Engineer: The target is the archaeal large ribosomal subunit protein uL11.

Target sequence: MAKVKMEFIVKGGEVKPAPPVGPALGQEGLPVGRVVGDINQATKEWKGLKVPITIKADPIKREWEIEVGTPLTSALLLQEAGGEKNLTLDQVRTVAELKKAEMHTKTFEGAIKTVLGTMKSMGFSCEGEDPVKVAHQL

Starting minibinder: SEEAYTNAVDAFFPELMEARGREDWDRVEELFRDLLELLREHGDREALRAVREYREEVREEARRARRRGGHRR

Predicted complex (target, then binder):
Amino acid sequence: MAKVKMEFIVKGGEVKPAPPVGPALGQEGLPVGRVVGDINQATKEWKGLKVPITIKADPIKREWEIEVGTPLTSALLLQEAGGEKNLTLDQVRTVAELKKAEMHTKTFEGAIKTVLGTMKSMGFSCEGEDPVKVAHQL
Amino acid sequence: SEEAYTNAVDAFFPELMEARGREDWDRVEELFRDLLELLREHGDREALRAVREYREEVREEARRARRRGGHRR
């Protein structure tokens, strides 16, 4: 069915007909304007956030489908923090809820701990504390 | 309009890839000129900037191709 698979990280709703997406689609003979339009439509709920996508296409039949992941955890944390480097636990829970479906863990607590781990890597604090310390208190 | 913009982008990429393959750099410049004019009228400053950067990448490709075609050291 699909003959080509392409993977990108894009800014939701803001894809342009330029590298890396435009030339890659053009090289495969796909209609770049229409595919970019479809990507932007499919990612409009994530406007401005870095989100992974997969394009599965058959250039001969001029058919394509777009699979949209969720935004990167770091992107969600940056948006939630609004320019600060400290989040409340409620803000962490908001990010964890959005990412839970893609995480290995099946519990909400496990998802929160995973987000706290990402925060540690980014140099963020939670409730003014080291995110690892907060994770141990759960 | 959005339909005219989409159609222009659709037409641009196949023509660009063909012209690049033939090393027809005058045609490449013409294609970029026409697309950039349309983007300017469309008003998407971010798209305009991104396509200008892409044009510079392709211009660099053109410069490398001209150097390969030289017969003297």
């Amino acid at each position: 069915m699909a003959k080509v698979k392409m993977e990108f990280i894009v800014k939701g709703g803001e894809v342009k007909p330029a590298p890396p997406v435009g030339p890659a689609l053009g090289q495969e003979g796909l209609p770049v304007g229409r595919v970019v339009g479809d990507i932007n439509q499919a990612t409009k709920e994530w406007k401005g956030l870095k989100v992974p996508i997969t394009i599965k296409a058959d250039p001969i039949k001029r058919e394509w489908e777009i699979e949209v992941g969720t935004p990167l955890t770091s992107a969600l944390l940056l948006q939630e923090a609004g320019g600060e480097k400290n989040l409340t636990l409620d803000q962490v829970r908001t990010v964890a809820e959005l990412k839970k479906a893609e995480m290995h863990t099946k519990t909400f607590e496990g998802a929160i701990k995973t987000v706290l781990g990402t925060m540690k890597s980014m140099g963020f604090s939670c409730e003014g504390e080291d995110p690892v310390k907060v994770a141990h208190q759960l | 309009s959005e339909e005219a913009y989409t159609n222009a982008v659709d037409a641009f990429f196949p023509e660009l890839m063909e012209a690049r393959g033939r090393e027809d750099w005058d045609r490449v410049e013409e294609l970029f000129r026409d697309l950039l004019e349309l983007l300017r009228e469309h008003g998407d400053r971010e798209a305009l900037r991104a396509v200008r950067e892409y044009r510079e990448e392709v211009r660099e490709e053109a410069r490398r191709a001209r150097r390969r075609g030289g017969h003297r050291r």

Analyst: All structures and outcomes here are model predictions, untested by experiment.

Engineer: The starting binder is our template. Its F13, in helix 1, rests against target P17, G22, P23 and V32. How does F13P compare in affinity?

Analyst: It is predicted to fall far short of the template, with no reliable binding arrangement. Proline probably leaves that nonpolar patch uncovered, and it may also distort the helix.

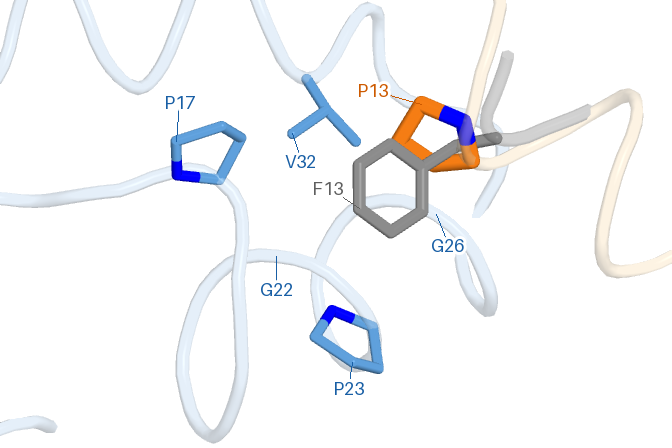
F13P overlaid on the template's pose near target P17, G22, P23 and V32, with the old side chain gray, the new one orange and target residues blue. Each close-up shows one of several predicted models, with close polar atoms joined by dashes; some don't hold up in repeat predictions, and the text doesn't count them.

Engineer: Binder V9, also in helix 1, touches target P17, V32 and G33. Say what V9A does to the interaction.

Analyst: It loosens the predicted interaction greatly, leaving the binder's position uncertain. Alanine is likely too short to fill valine's space.

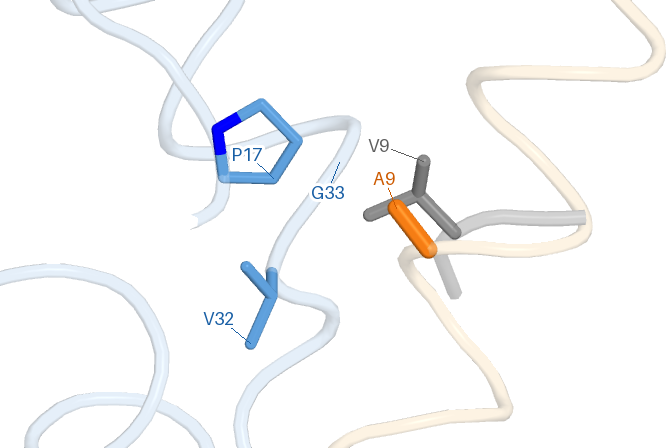
V9A with target P17, V32 and G33.

Engineer: Binder E46, in helix 3, lies near target E14, another negative charge. Does E46L make the association less stable?

Analyst: Yes, predicted stability drops. Leucine only grazes target K16. Removing the like charge apparently isn't enough to help, and the contacts don't explain the loss.

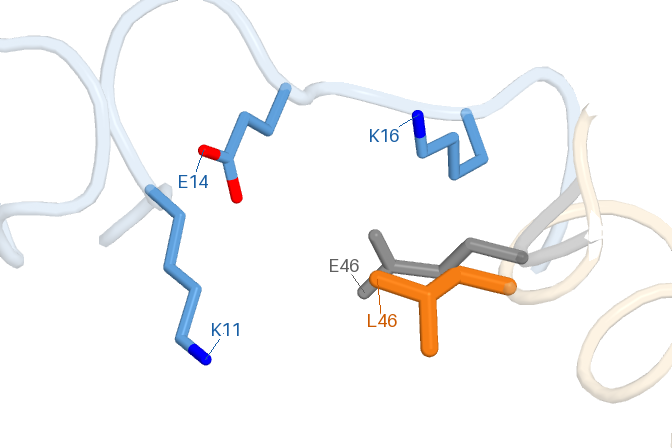
E46L with target K11, E14 and K16.

Engineer: How does E46R, reversing that charge near target E14, compare with the template?

Analyst: Its predicted affinity is far lower, and no dependable pose emerges. Arginine could pair with E14, but target K11 and K16 are also nearby and may repel it.

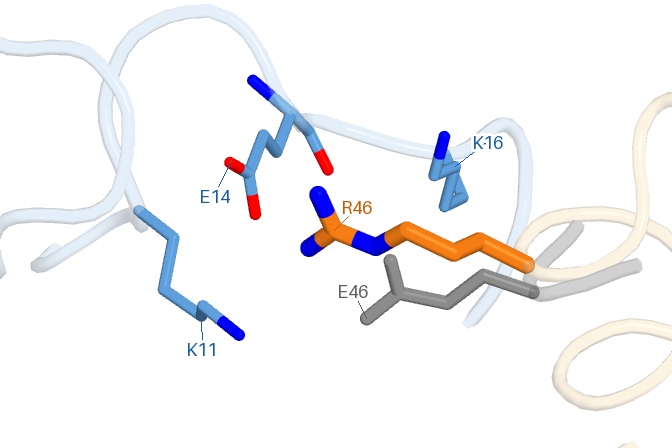
E46R overlaid on the template's pose, with target K11, E14 and K16.

Engineer: What does F13S do, replacing the ring that covers target P17, G22, P23 and V32?

Analyst: It greatly weakens predicted binding, and the model cannot place the binder with confidence. Small, polar serine presumably cannot shield those nonpolar surfaces from water.

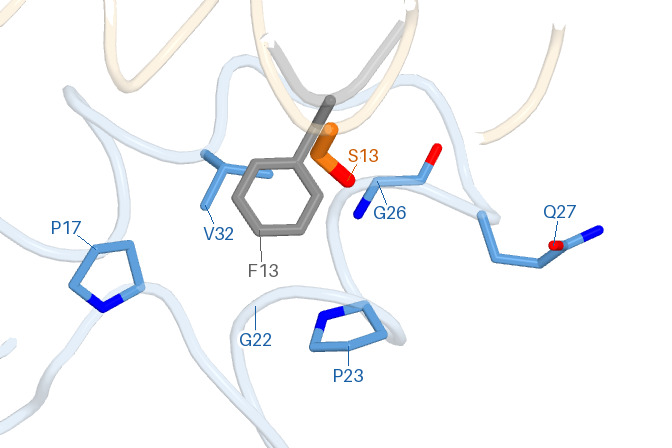
F13S overlaid on the template's pose, near target P17, G22, P23 and V32.

Engineer: Does V9F, enlarging the side chain against target P17, V32 and G33, destabilize the association?

Analyst: Yes, the predicted loss is large, with no clear docking position. The ring probably crowds a space suited to valine.

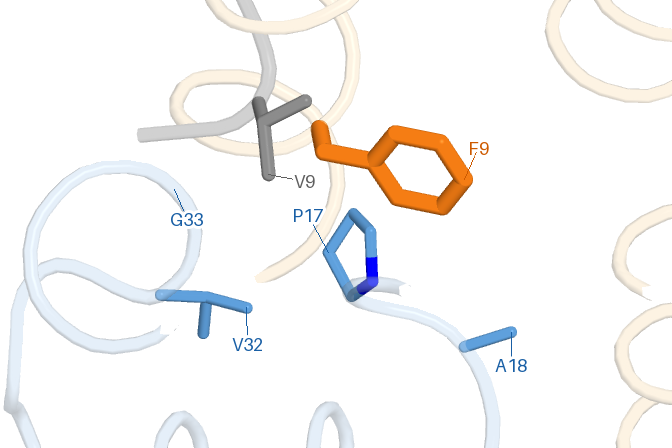
V9F with target P17, A18, V32 and G33.

Engineer: And how does V9L compare, against those same target residues?

Analyst: It falls short of the template in predicted affinity. Leucine still touches target P17 and G33 but loses V32, suggesting that shape matters here as well as hydrophobicity.

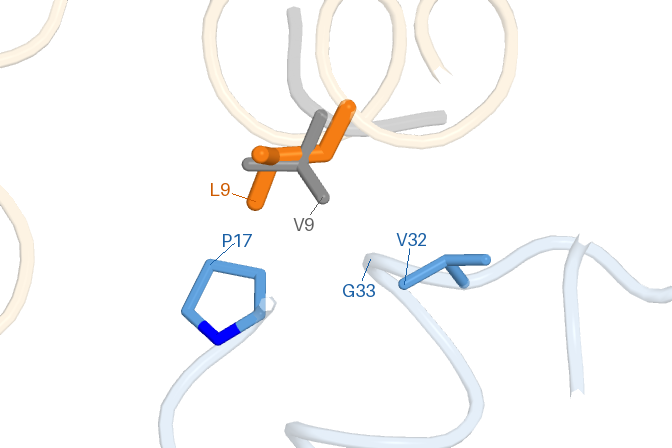
V9L with target P17, V32 and G33.

Engineer: Binder T6, in helix 1, leans on target G33 and R34. Say what T6H does.

Analyst: The modelled interaction is much looser, without a trustworthy pose. Glycine lets a partner approach the backbone closely, and histidine may be too bulky for that approach.

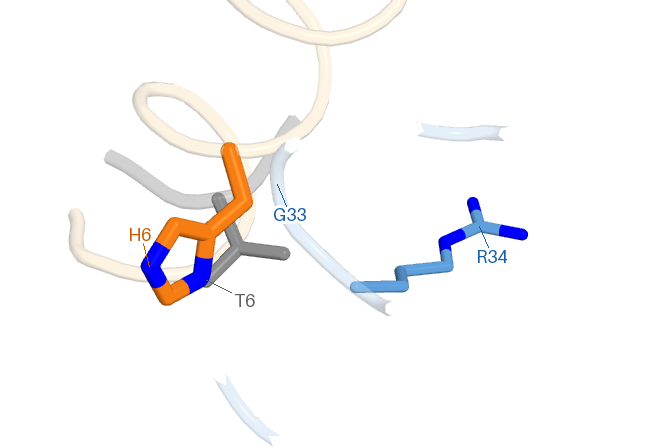
T6H with target G33 and R34.

Engineer: Does E46P, replacing the glutamate near target E14, make the association less stable?

Analyst: Yes, it is predicted to be less stable. Proline just brushes target K16. As with leucine, the contacts offer no clear reason.

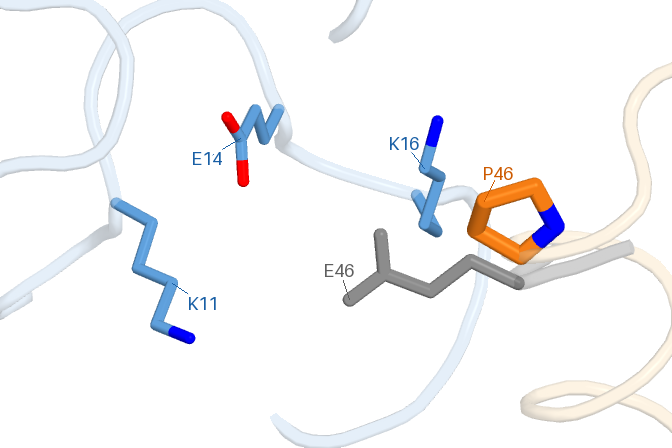
E46P with target K11, E14 and K16.

Engineer: Binder M17, in helix 1, lies against target P23 and G26. How does M17E compare?

Analyst: It closely matches the template in predicted affinity, so methionine stays. Glutamate makes no lasting target contact, which suggests that methionine's packing contributes little.

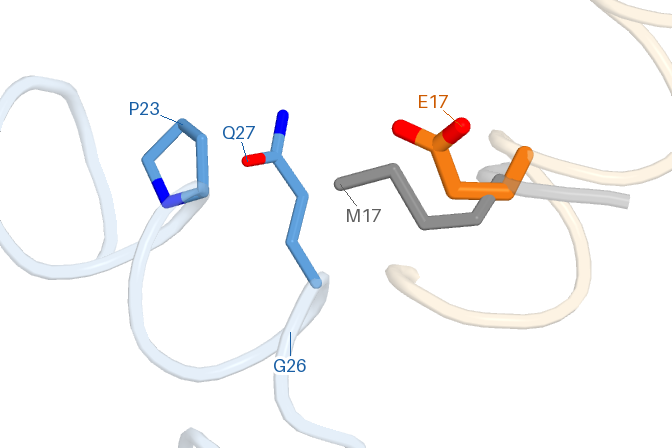
M17E with target P23, G26 and Q27.

Engineer: What does F13H do, putting a different ring against target P17, G22, P23 and V32?

Analyst: It loosens predicted binding sharply, and the placement becomes unreliable. Histidine is aromatic but smaller and more polar, so a ring alone seems insufficient.

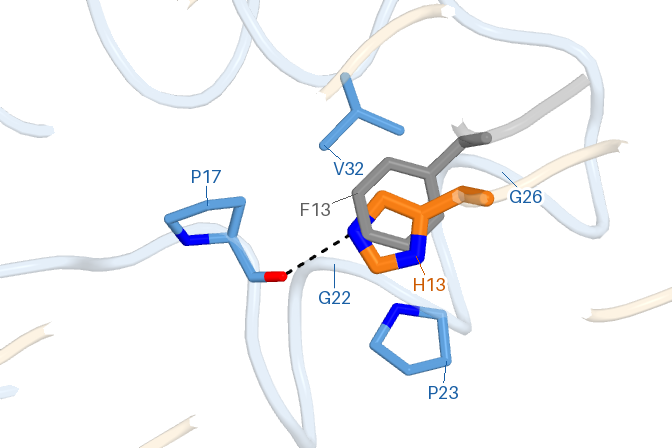
F13H with target P17, G22, P23, G26 and V32.

Engineer: Binder D10, in helix 1, touches target P31 and R34, hydrogen-bonds to the backbone of G33 and R34, and forms a salt bridge with R34. Does D10Y destabilize the association?

Analyst: Yes, severely in the prediction, with no convincing pose. Aspartate's compact carboxylate can accept backbone hydrogen bonds while pairing with arginine. Bulky, neutral tyrosine probably cannot reproduce that network.

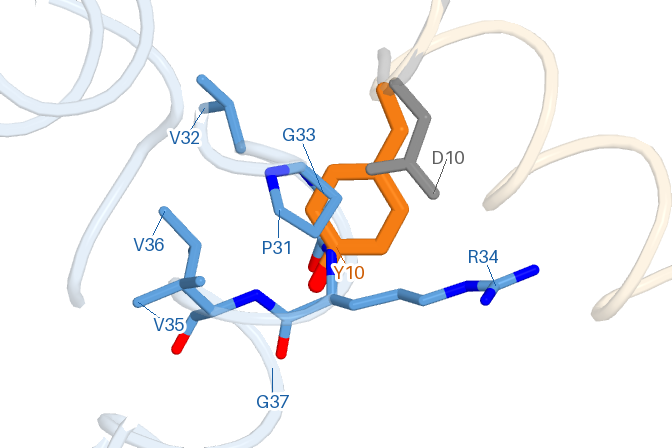
D10Y overlaid on the template's pose, near target P31, V32, G33 and R34.

Engineer: Binder E57, in helix 3, only skims target P19. How does E57D compare?

Analyst: Predicted affinity is about equal, and the template stays. The shorter aspartate has no consistent target contact, so that light touch seems dispensable.

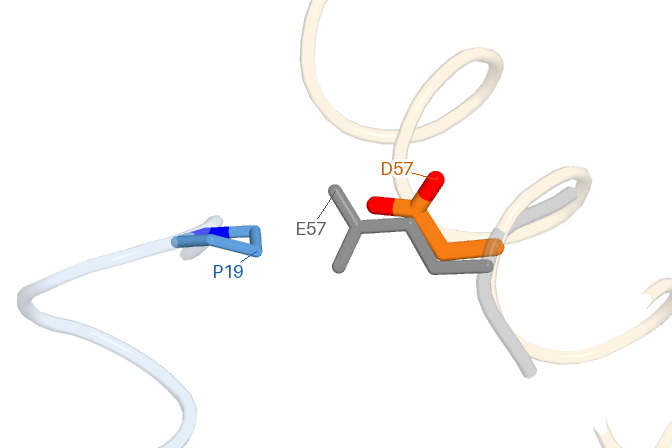
E57D with target P19.

Engineer: Say what F13R does where phenylalanine meets target P17, G22, P23 and V32.

Analyst: It greatly loosens the computed interaction, leaving the pose in doubt. Arginine is large, but burying its charge against a nonpolar patch is likely costly.

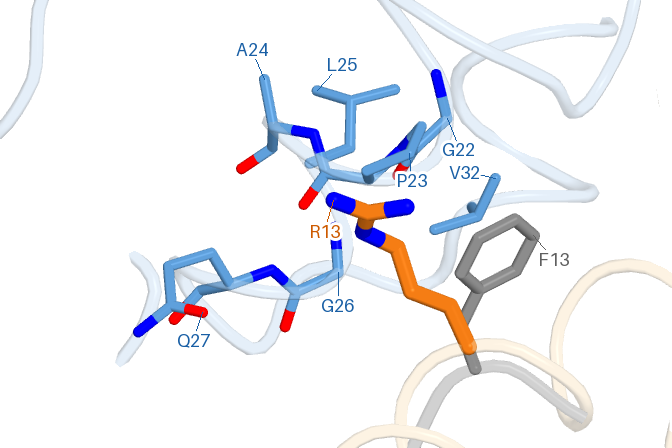
F13R overlaid on the template's pose, near target G22, P23, G26 and V32.

Engineer: Binder A50, in helix 3, sits against target K16. Does A50F make the association less stable?

Analyst: Yes, predicted stability falls steeply, and no reliable arrangement appears. There is probably too little room for a ring between this helix and the target's loop.

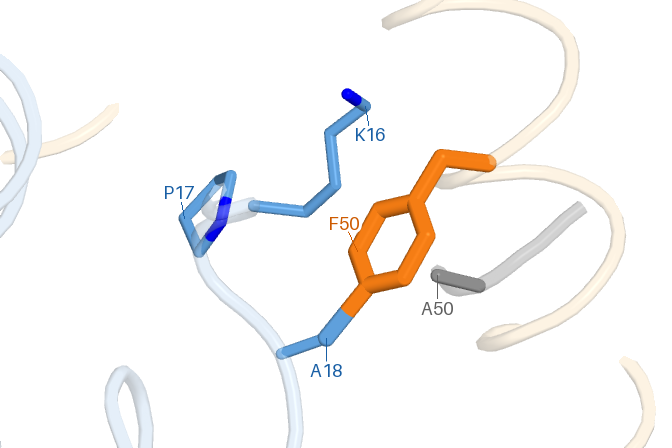
A50F with target K16, P17 and A18.

Engineer: Binder P14, in helix 1, has no consistent contact with the target. How does P14A compare?

Analyst: It outperforms the template in predicted affinity and becomes the new template. Alanine makes no regular target contact either, so the benefit is presumably indirect. Restoring the backbone hydrogen bond that proline cannot donate may steady the helix carrying binder V9, D10 and F13.

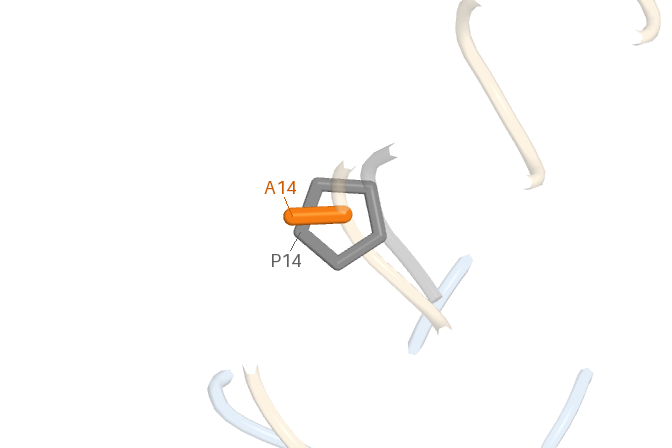
P14A, with no target residue close enough to be drawn.

Engineer: With A14 in place, what does F13L do where the ring meets target P17, G22, P23 and V32?

Analyst: It loosens the predicted interaction. The binder adopts a different pose, in which leucine has no sustained target contact. Phenylalanine's broad, flat face may be what holds the original orientation.

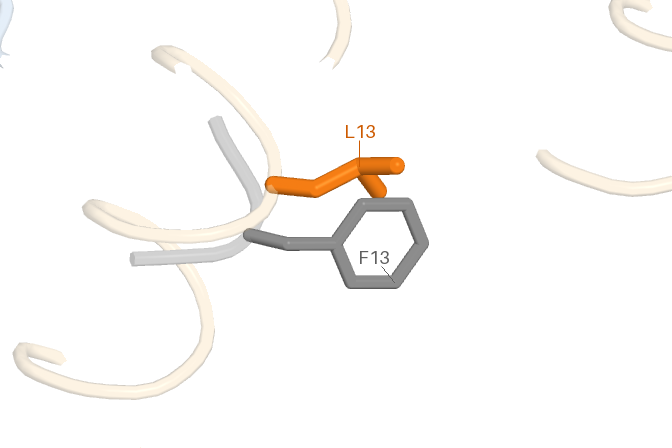
F13L with the old binder overlaid on the new pose and no target residue close enough to be drawn.

Engineer: Binder L35, in helix 2, makes no persistent target contact. Does L35Y make the association less stable?

Analyst: No, it is predicted to become more stable, and Y35 joins A14 in the template. Tyrosine hydrogen-bonds to the backbone of target P17, probably because its hydroxyl reaches a carbonyl that leucine cannot engage. Binder V51 also now packs against target A18, and binder E46 no longer sits close to target E14. Both shifts may contribute.

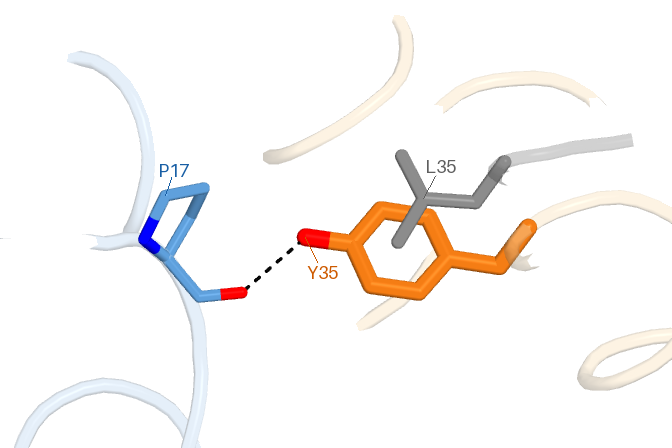
L35Y with target P17.

Engineer: In this template, binder E46 rests against target K16. How does E46A compare?

Analyst: It closely matches the template in predicted affinity, so glutamate stays. Alanine loses the K16 contact, suggesting that neither this packing nor the negative charge is essential here. The earlier changes at 46 were made on a different template, which limits comparison.

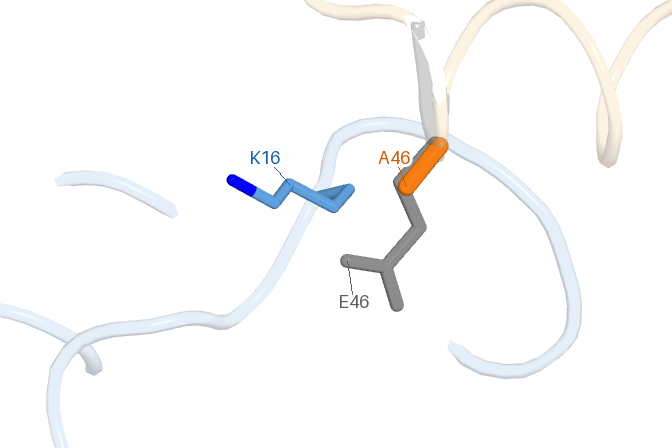
E46A with target K16.

Engineer: Which design is best overall?

Analyst: P14A+L35Y, which is predicted to bind far better than the starting design and has a confidently modelled interface.

Final sequence: SEEAYTNAVDAFFAELMEARGREDWDRVEELFRDYLELLREHGDREALRAVREYREEVREEARRARRRGGHRR

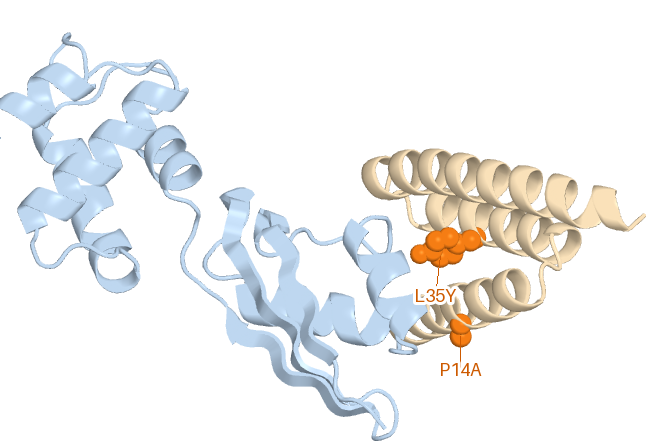
The whole final complex, with the target pale blue, the binder pale orange and the P14A and L35Y side chains as orange spheres.

Engineer: What does this target want from a binder?

Analyst: The predictions favor a closely fitted helix 1. They prefer phenylalanine at binder 13, over target P17, G22, P23 and V32, and compact, branched valine at 9, against target P17, V32 and G33. Aspartate at 10 pairs with target R34 and bonds to the backbone from V32 through R34, while threonine at 6 fits beside target G33. Alanine is favored over proline at 14, and tyrosine at 35 adds a hydrogen bond to the target's P17 backbone.

Around that core, binder D44 forms a salt bridge with target K16, A47 touches K16, V51 meets A18, and Y54 covers P19 and P23, though none of these binder positions is varied. Binder positions 17 and 57 tolerate the acidic replacements tried.

The predictions argue against bulky rings at binder 6, 9, 10 and 50, against shrinking or lengthening V9, and against smaller, polar or charged replacements for F13. At 46, alanine is tolerated in the final template, while leucine, proline and especially arginine are disfavored in the starting one.